The target is an ASCH domain-containing protein from Clostridium. Its site is a short loop and the helix that follows, which offer a mixture of hydrophobic, polar and charged groups.

Target sequence: MNHNMNLTEKYFRLLESGIKDIEVRLLDKKRSILKEGDTITFTNQNKEIVTKIIKISTFNSVIDLVDSVPLSRIGLSNLKSIATKEILDIYPKEKLNDHKILAIEIKKIST

Starting minibinder sequence: SEEEEEAVKDLLVRIGHILMQNDDPELEAIFRKILQAIAAHPEFGQNKLIRDIANDILEYIASQ

Modelled complex:
């Protein structure tokens, strides 16, 4: 199954360069259908990158995620407390409290 | 205030990025004093994330 996701220019460029190969999303109804082996098409403006899901990991909190996942592969700053602030800037605290967090390891299959 | 605390967090993040991208002992010495003052500040130093960011950057500097 193919899934469509938008990335801001910063994270799209990191994915494009190969530095980023882990995507973080909240586990909601829309994301509950993600399966290993599925494809994700990431878009920014008129550019696309097609990827394959290699592994999905689930975390109970931002702290657990930041302690467990290589931050540079997500595209976050490589200091845990700074990465925590970066995630809090992306998602409201209410949503972070209500949802588990997915770390989705991906591999580019189209350039 | 919450607005002031967010501004301090944003400042600390920018300091961290500058020091991670530059190997300049003069900048490190200046920012070390600022980071220590923020971490010990009677109001801002009570915010856990502010302390954690300031202290993580101080540890980064010391580990170089």
């Amino acid at each position: 199954m193919n899934h469509n996701m938008n990335l801001t220019e910063k994270y799209f460029r990191l994915l494009e360069s190969g530095i980023k190969d882990i995507e973080v999303r909240l586990l909601d109804k829309k994301r509950s259908i993600l399966k290993e082996g599925d494809t994700i098409t990431f878009t920014n403006q008129n550019k696309e990158i097609v990827t394959k899901i290699i592994k999905i990991s689930t975390f109970n909190s931002v702290i657990d995620l930041v302690d467990s996942v290589p931050l540079s592969r997500i595209g976050l700053s490589n200091l845990k407390s700074i990465a925590t602030k970066e995630i809090l800037d992306i998602y409201p605290k209410e949503k972070l409290n209500d949802h588990k967090i997915l770390a989705i390891e991906i591999k580019k299959i189209s350039t | 205030s919450e607005e002031e605390e967010e501004a301090v967090k944003d400042l600390l993040v920018r300091i961290g990025h500058i020091l991670m991208q530059n190997d300049d002992p003069e900048l490190e010495a200046i920012f070390r004093k600022i980071l220590q003052a923020i971490a010990a500040h009677p109001e801002f130093g009570q915010n856990k994330l502010i302390r954690d960011i300031a202290n993580d950057i101080l540890e980064y500097i010391a580990s170089q």

The target's loop carries S77, N78 and L79, and its helix carries K80, S81, I82, K85, E86, L88 and D89. The binder faces them with helices 1 and 3. It has 64 residues, so higher numbers always belong to the target, and lower ones to the binder unless stated otherwise. Every structure and outcome here is a computed prediction, with nothing measured in a laboratory. Each round mutates the incumbent, meaning the best design so far.

## Round 1

Should M20E/E28Q be considered a downgrade from the starting design?

No, it is a predicted upgrade, and becomes the incumbent. M20, in helix 1, rests against N78 and L79, whereas E20 lies against S77 and hydrogen-bonds to it and to the backbone of N78. H17 gives up its hydrogen bond to S77 and now bonds to E86. A carboxylate plausibly suits the loop's hydrogen-bond donors. Position 28, in helix 2, makes no lasting target contact either way, though its contribution cannot be separated.

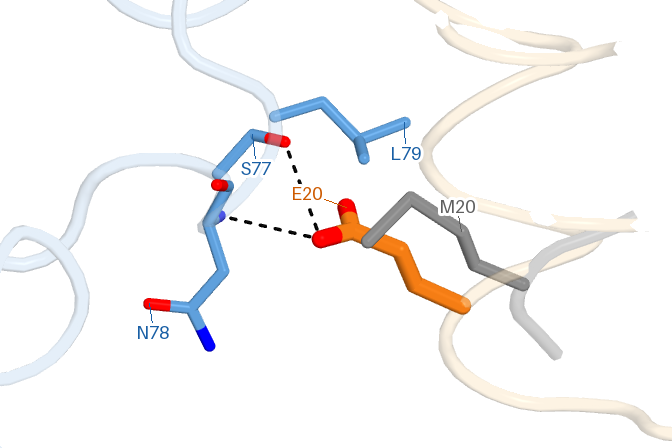
M20E beside target S77, N78 and L79, with the old side chain gray, the new one orange and target residues blue. The close-ups each come from a single predicted structure, whose polar contacts are dashed; the text counts only contacts that most of the models share.

## Round 2

How does K9H/D56H affect recognition of the target?

Predicted recognition suffers badly. In the incumbent, K9 lies against K85, while D56 in helix 3 hydrogen-bonds to both the side chain and backbone of S81. The variant has no reliable placement, so its contacts are unknown. A histidine ring may be unable to reproduce aspartate's compact grip on serine.

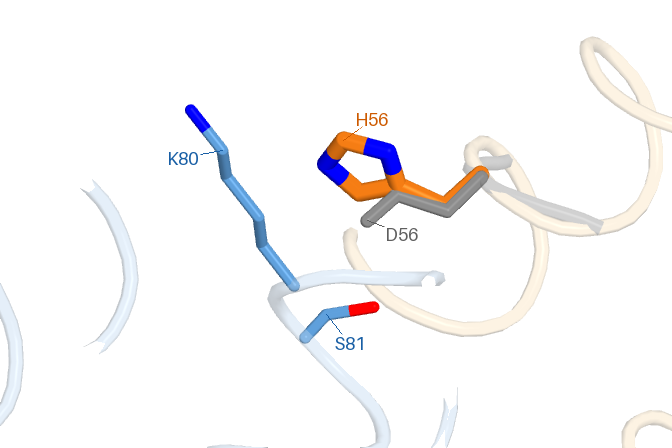
D56H laid onto the incumbent's pose, near target K80 and S81.

## Round 3

Tighter or looser binding after V13I/E20Q?

Much looser, by prediction. V13 in helix 1 nestles against I82 and K85, and E20 holds the loop. Isoleucine adds bulk and glutamine removes a charge. Either could disturb the fit, but the variant's position is too uncertain to show how.

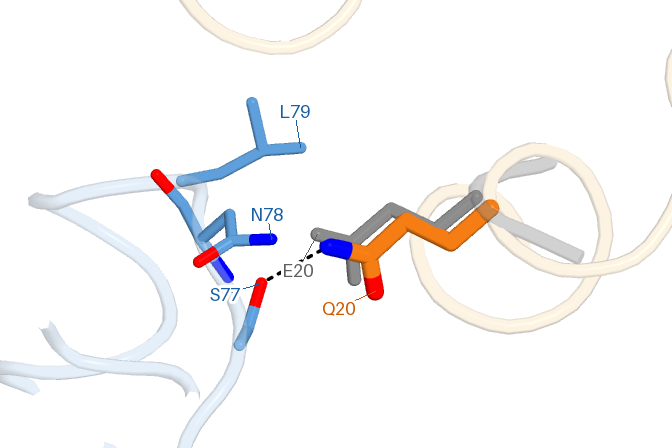
E20Q beside target S77, N78 and L79.

## Round 4

Is D52L/D56N a downgrade from the incumbent?

Yes, a large predicted downgrade. Both aspartates hydrogen-bond to S81, D52 through its own backbone, and without them no dependable arrangement emerges. Asparagine preserves the size of D56 but trades an acceptor oxygen for a donor group, which may suit S81 poorly.

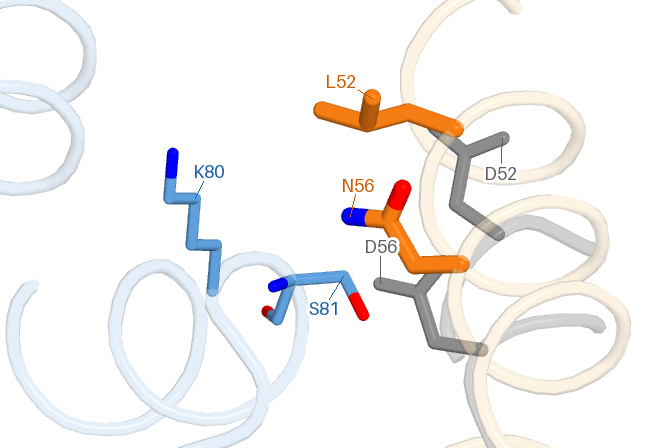
D52L and D56N with target K80 and S81.

## Round 5

What does V13W/H17L do to recognition?

Recognition is predicted to fall sharply. Tryptophan may be too large for the place V13 occupies against I82 and K85, and leucine's side chain cannot supply the hydrogen bond from H17 to E86. These are inferences from the incumbent, since the variant cannot be placed with confidence.

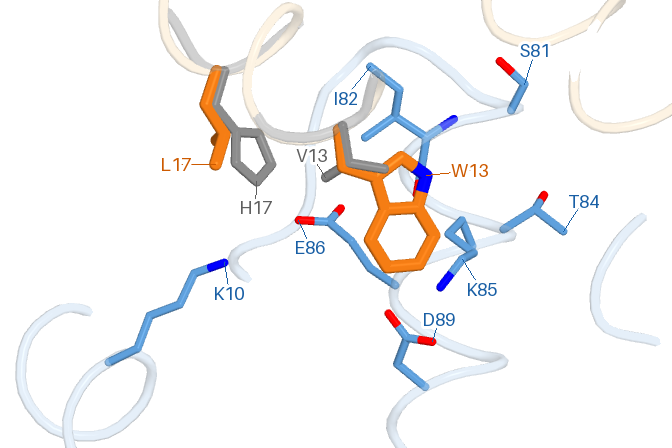
V13W and H17L laid onto the incumbent's pose, with target residues including I82, K85 and E86.

## Round 6

Does K9E/D56V tighten or loosen binding?

It loosens predicted binding greatly, leaving no trustworthy model of the complex. K9E reverses the charge of a residue resting on K85, in a stretch that already holds acidic E6 and D10. Valine has no polar side-chain atoms to replace the bonds from D56 to S81, a likely part of the cost.

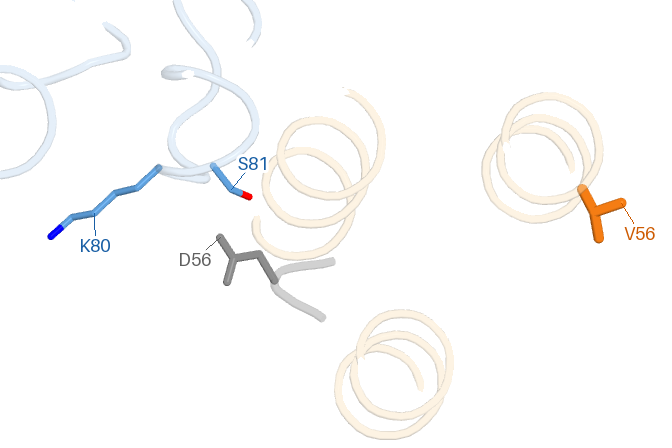
D56V laid onto the incumbent's pose, near target K80 and S81.

## Round 7

Would D10S/L49D count as a step down?

Yes, a steep one in the prediction. The salt bridge from D10 to K85 gives way to a glancing touch from serine. L49 in helix 3 also lies against K85, whereas D49 makes no sustained contact, and the backbone bond from D52 to S81 disappears. Lysine has a hydrocarbon stem and a charged tip, and this pair may take partners away from both.

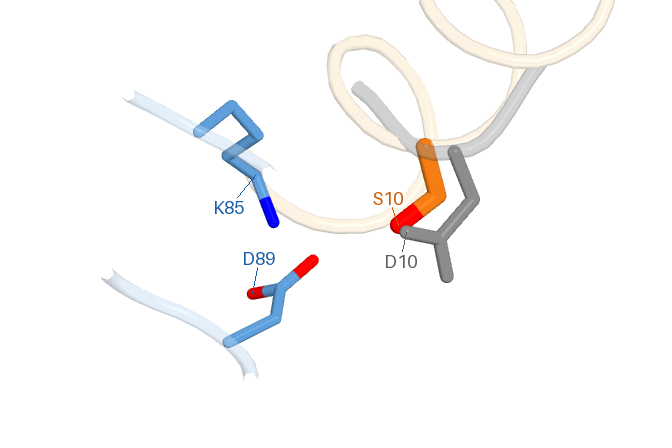
D10S beside target K85 and D89.

## Round 8

How well is the target recognised after K9Q/E20Q?

Less well, according to the prediction. Q9 keeps the packing against K85 and adds a hydrogen bond to it. Q20 still bonds to S77, but shifts its packing to L79 and loses the bond to the N78 backbone. The altered hold on the loop may outweigh the new bond at position 9.

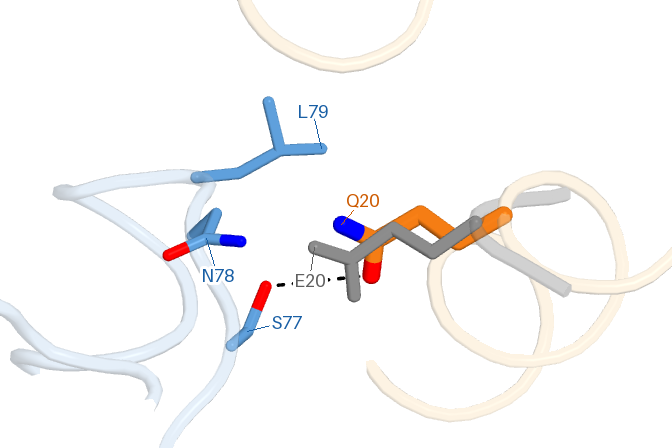
E20Q with target loop residues S77, N78 and L79.

## Round 9

Is binding tighter or looser with H17S/L49K?

It is expected to be far looser, and the binder's placement becomes uncertain. Serine may be too short to reach E86 as H17 does, while K49 puts a positive charge where leucine rests against K85, inviting repulsion.

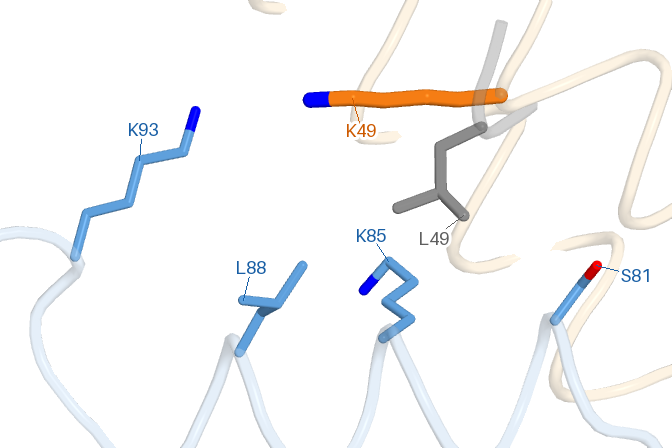
L49K among target S81, K85, L88 and K93.

## Round 10

Should D52L/Y60M be considered a downgrade?

Yes, a predicted downgrade. L52 only grazes S81, without the backbone hydrogen bond that D52 makes. M60 in helix 3 still meets L79, as tyrosine does. Leucine has the same backbone groups as aspartate, so the missing bond suggests a shift in how the helix sits, which either mutation might cause.

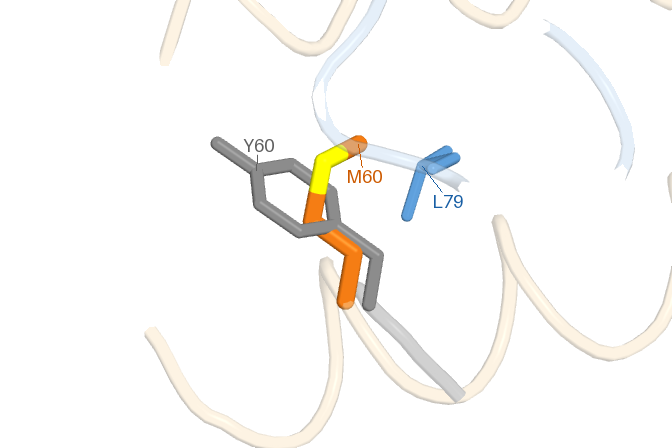
Y60M against target L79.

## Round 11

What is the effect of D10N/D23P on recognition?

Predicted recognition improves, and these mutations join M20E/E28Q in the incumbent. D10 forms a salt bridge with K85 but also sits near the negative charge of D89. Neutral N10 hydrogen-bonds to K85, plausibly keeping a useful partner while relieving repulsion. Position 23 has no persistent target contact before or after. Proline might stiffen the binder loop there, so neither mutation can take sole credit.

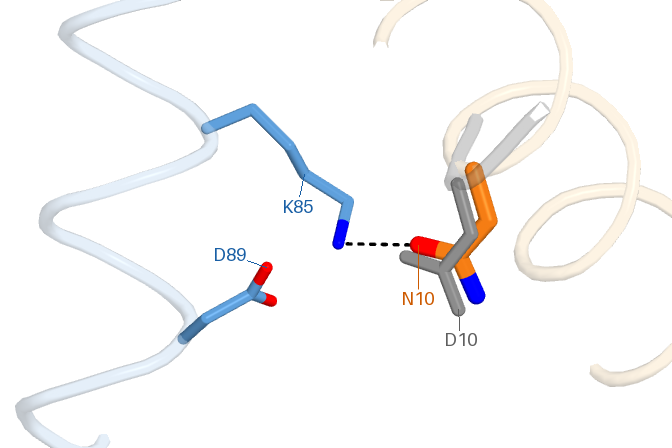
D10N beside target K85 and D89.

## Round 12

Tighter or looser binding after K9H/L49A?

Far looser, as modelled. H9 maintains contact with K85, but the short A49 loses leucine's packing there, and the backbone bond from D52 to S81 goes too. The same losses accompany L49D in round 7, suggesting that leucine helps seat helix 3.

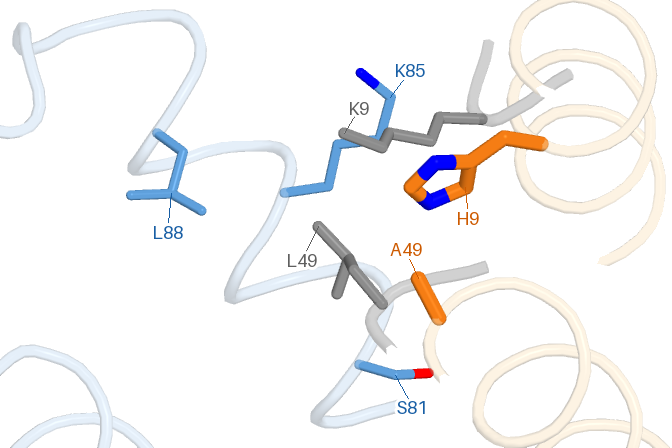
K9H and L49A with target S81, K85 and L88.

## Round 13

Is E6R/I53R a step down from the incumbent?

Yes, a large computed drop, with no convincing bound arrangement. E6R puts a positive charge in helix 1 where glutamate forms a salt bridge with K85, although it also removes a negative charge near D89. I53R puts a long, charged side chain where isoleucine in helix 3 fits against S81 and I82. Repulsion and crowding are both plausible.

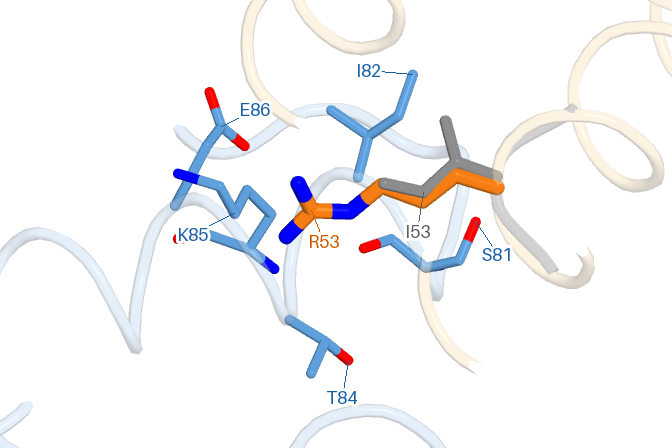
I53R laid onto the incumbent's pose, with target residues including S81, I82 and K85.

## Round 14

How does recognition respond to E6W/I57L?

It suffers greatly in the prediction, and the new contacts cannot be read reliably. Tryptophan cannot replace the salt bridge from E6 to K85. Leucine branches differently from I57 in helix 3 and may fit I82 less well, though this pair cannot show whether that modest change matters.

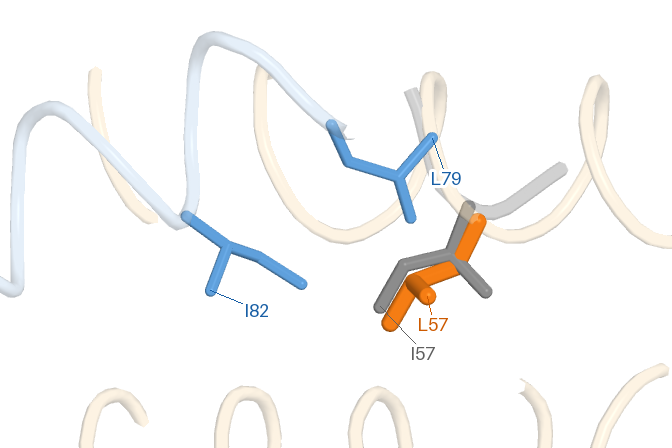
I57L beside target L79 and I82.

## Round 15

Does N10Y/H17Y make binding tighter or looser?

Predicted binding is much looser. Y17 keeps a hydrogen bond to E86, adds one to the S77 backbone and lies against both residues. However, E20 stops packing against S77, and Y10 loses the hold that N10 has on K85. The extra contacts at position 17 apparently cannot make up for these losses.

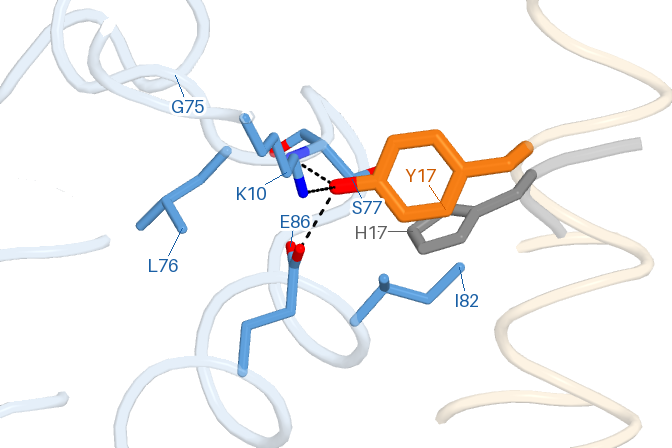
H17Y with target residues including S77, I82 and E86.

## Round 16

Does H17Y/D52L amount to a downgrade?

Yes, the prediction is worse. Y17 again engages S77 and E86, and here also hydrogen-bonds to the target's K10. E20 again loses its packing against S77, hinting that the two binder residues compete for space. L52 merely brushes S81, as in round 10, so the lost backbone bond may also contribute.

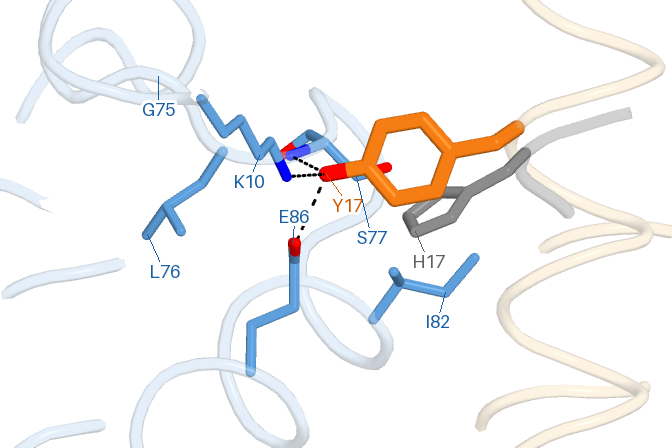
H17Y with target residues including K10, S77 and E86.

## Round 17

What happens to recognition with E20Q/I53A?

Modelled recognition deteriorates sharply, and the binder finds no well-defined position. Glutamine removes the charge facing S77 and N78, while alanine removes most of the side chain that covers S81 and I82. The pair probably weakens the hold on the target's loop and helix together.

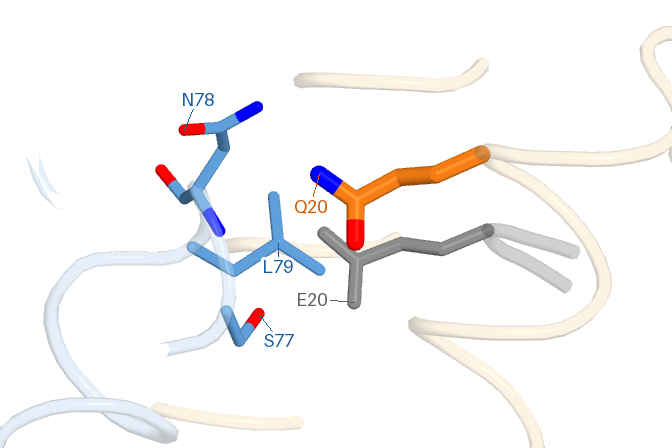
E20Q near target S77, N78 and L79.

## Round 18

Is binding tighter or looser after K9W/E20Q?

It is predicted to be far looser, with no reliable geometry. The incumbent uses K9 against K85 and E20 against the loop. Round 8 also carries E20Q and suffers less, so a bulky ring at position 9 may add a penalty, although the incumbent has changed between these rounds.

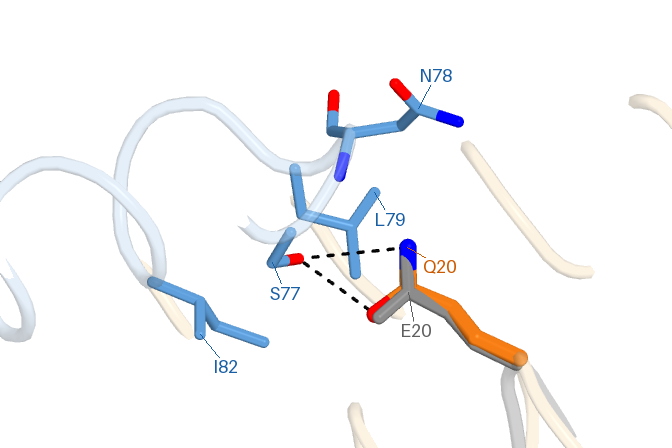
E20Q with target S77, N78, L79 and I82.

## Round 19

Should H17N/I53M be considered a downgrade?

No, it is predicted to be essentially a lateral move, and the incumbent stays. N17 loses the hydrogen bond to E86 and only skims that residue and S77. M53 keeps the packing against S81 and I82, reaches K85 and bonds to S81 through its own backbone. E20 gains contact with L79, while L49 loses contact with K85. These gains and losses may roughly cancel.

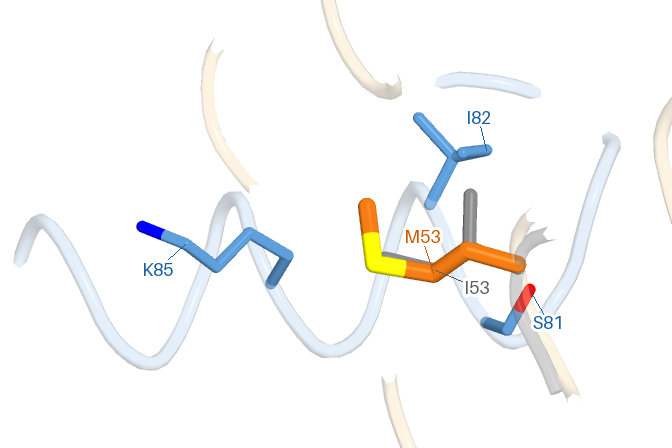
I53M against target S81, I82 and K85.

## The resulting design

The best design is the incumbent from round 11, carrying D10N/M20E/D23P/E28Q. It is predicted to be far better than the start, and its interface is modelled with confidence.

Final sequence: SEEEEEAVKNLLVRIGHILEQNPDPELQAIFRKILQAIAAHPEFGQNKLIRDIANDILEYIASQ

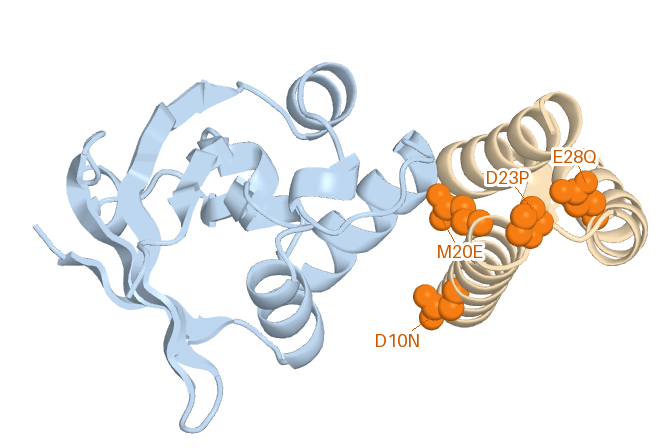
The whole final complex, with the target pale blue, the binder pale orange and side chains that differ from the start as orange spheres.

## What this target wants

Because mutations come in pairs, preferences at single positions remain inferences. At the target's loop, the predictions favor glutamate at binder position 20, hydrogen-bonding to S77 and the N78 backbone, with Y60 covering L79. Every variant with glutamine at 20 fares worse. Nearby, H17 offers E86 a polar partner of moderate size. Asparagine is tolerated there alongside I53M, whereas both tyrosine variants fall behind despite added contacts.

Around target K85, the predictions favor acidic E6 for a salt bridge, K9 and L49 for packing, and a neutral amide at position 10 that bonds to the lysine without placing another negative charge near D89. Around S81 and I82, they favor aspartates at 52 and 56 for hydrogen bonding, beside a hydrophobic patch of V13, I53 and I57, with methionine a possible alternative at 53.

The predictions argue against more bulk at 13, a tiny or charged side chain at 49 or 53, and replacing E6, K9, D52 or D56. Overall, they favor closely fitted hydrophobic side chains over I82, bordered by polar groups matched to S77, S81 and K85.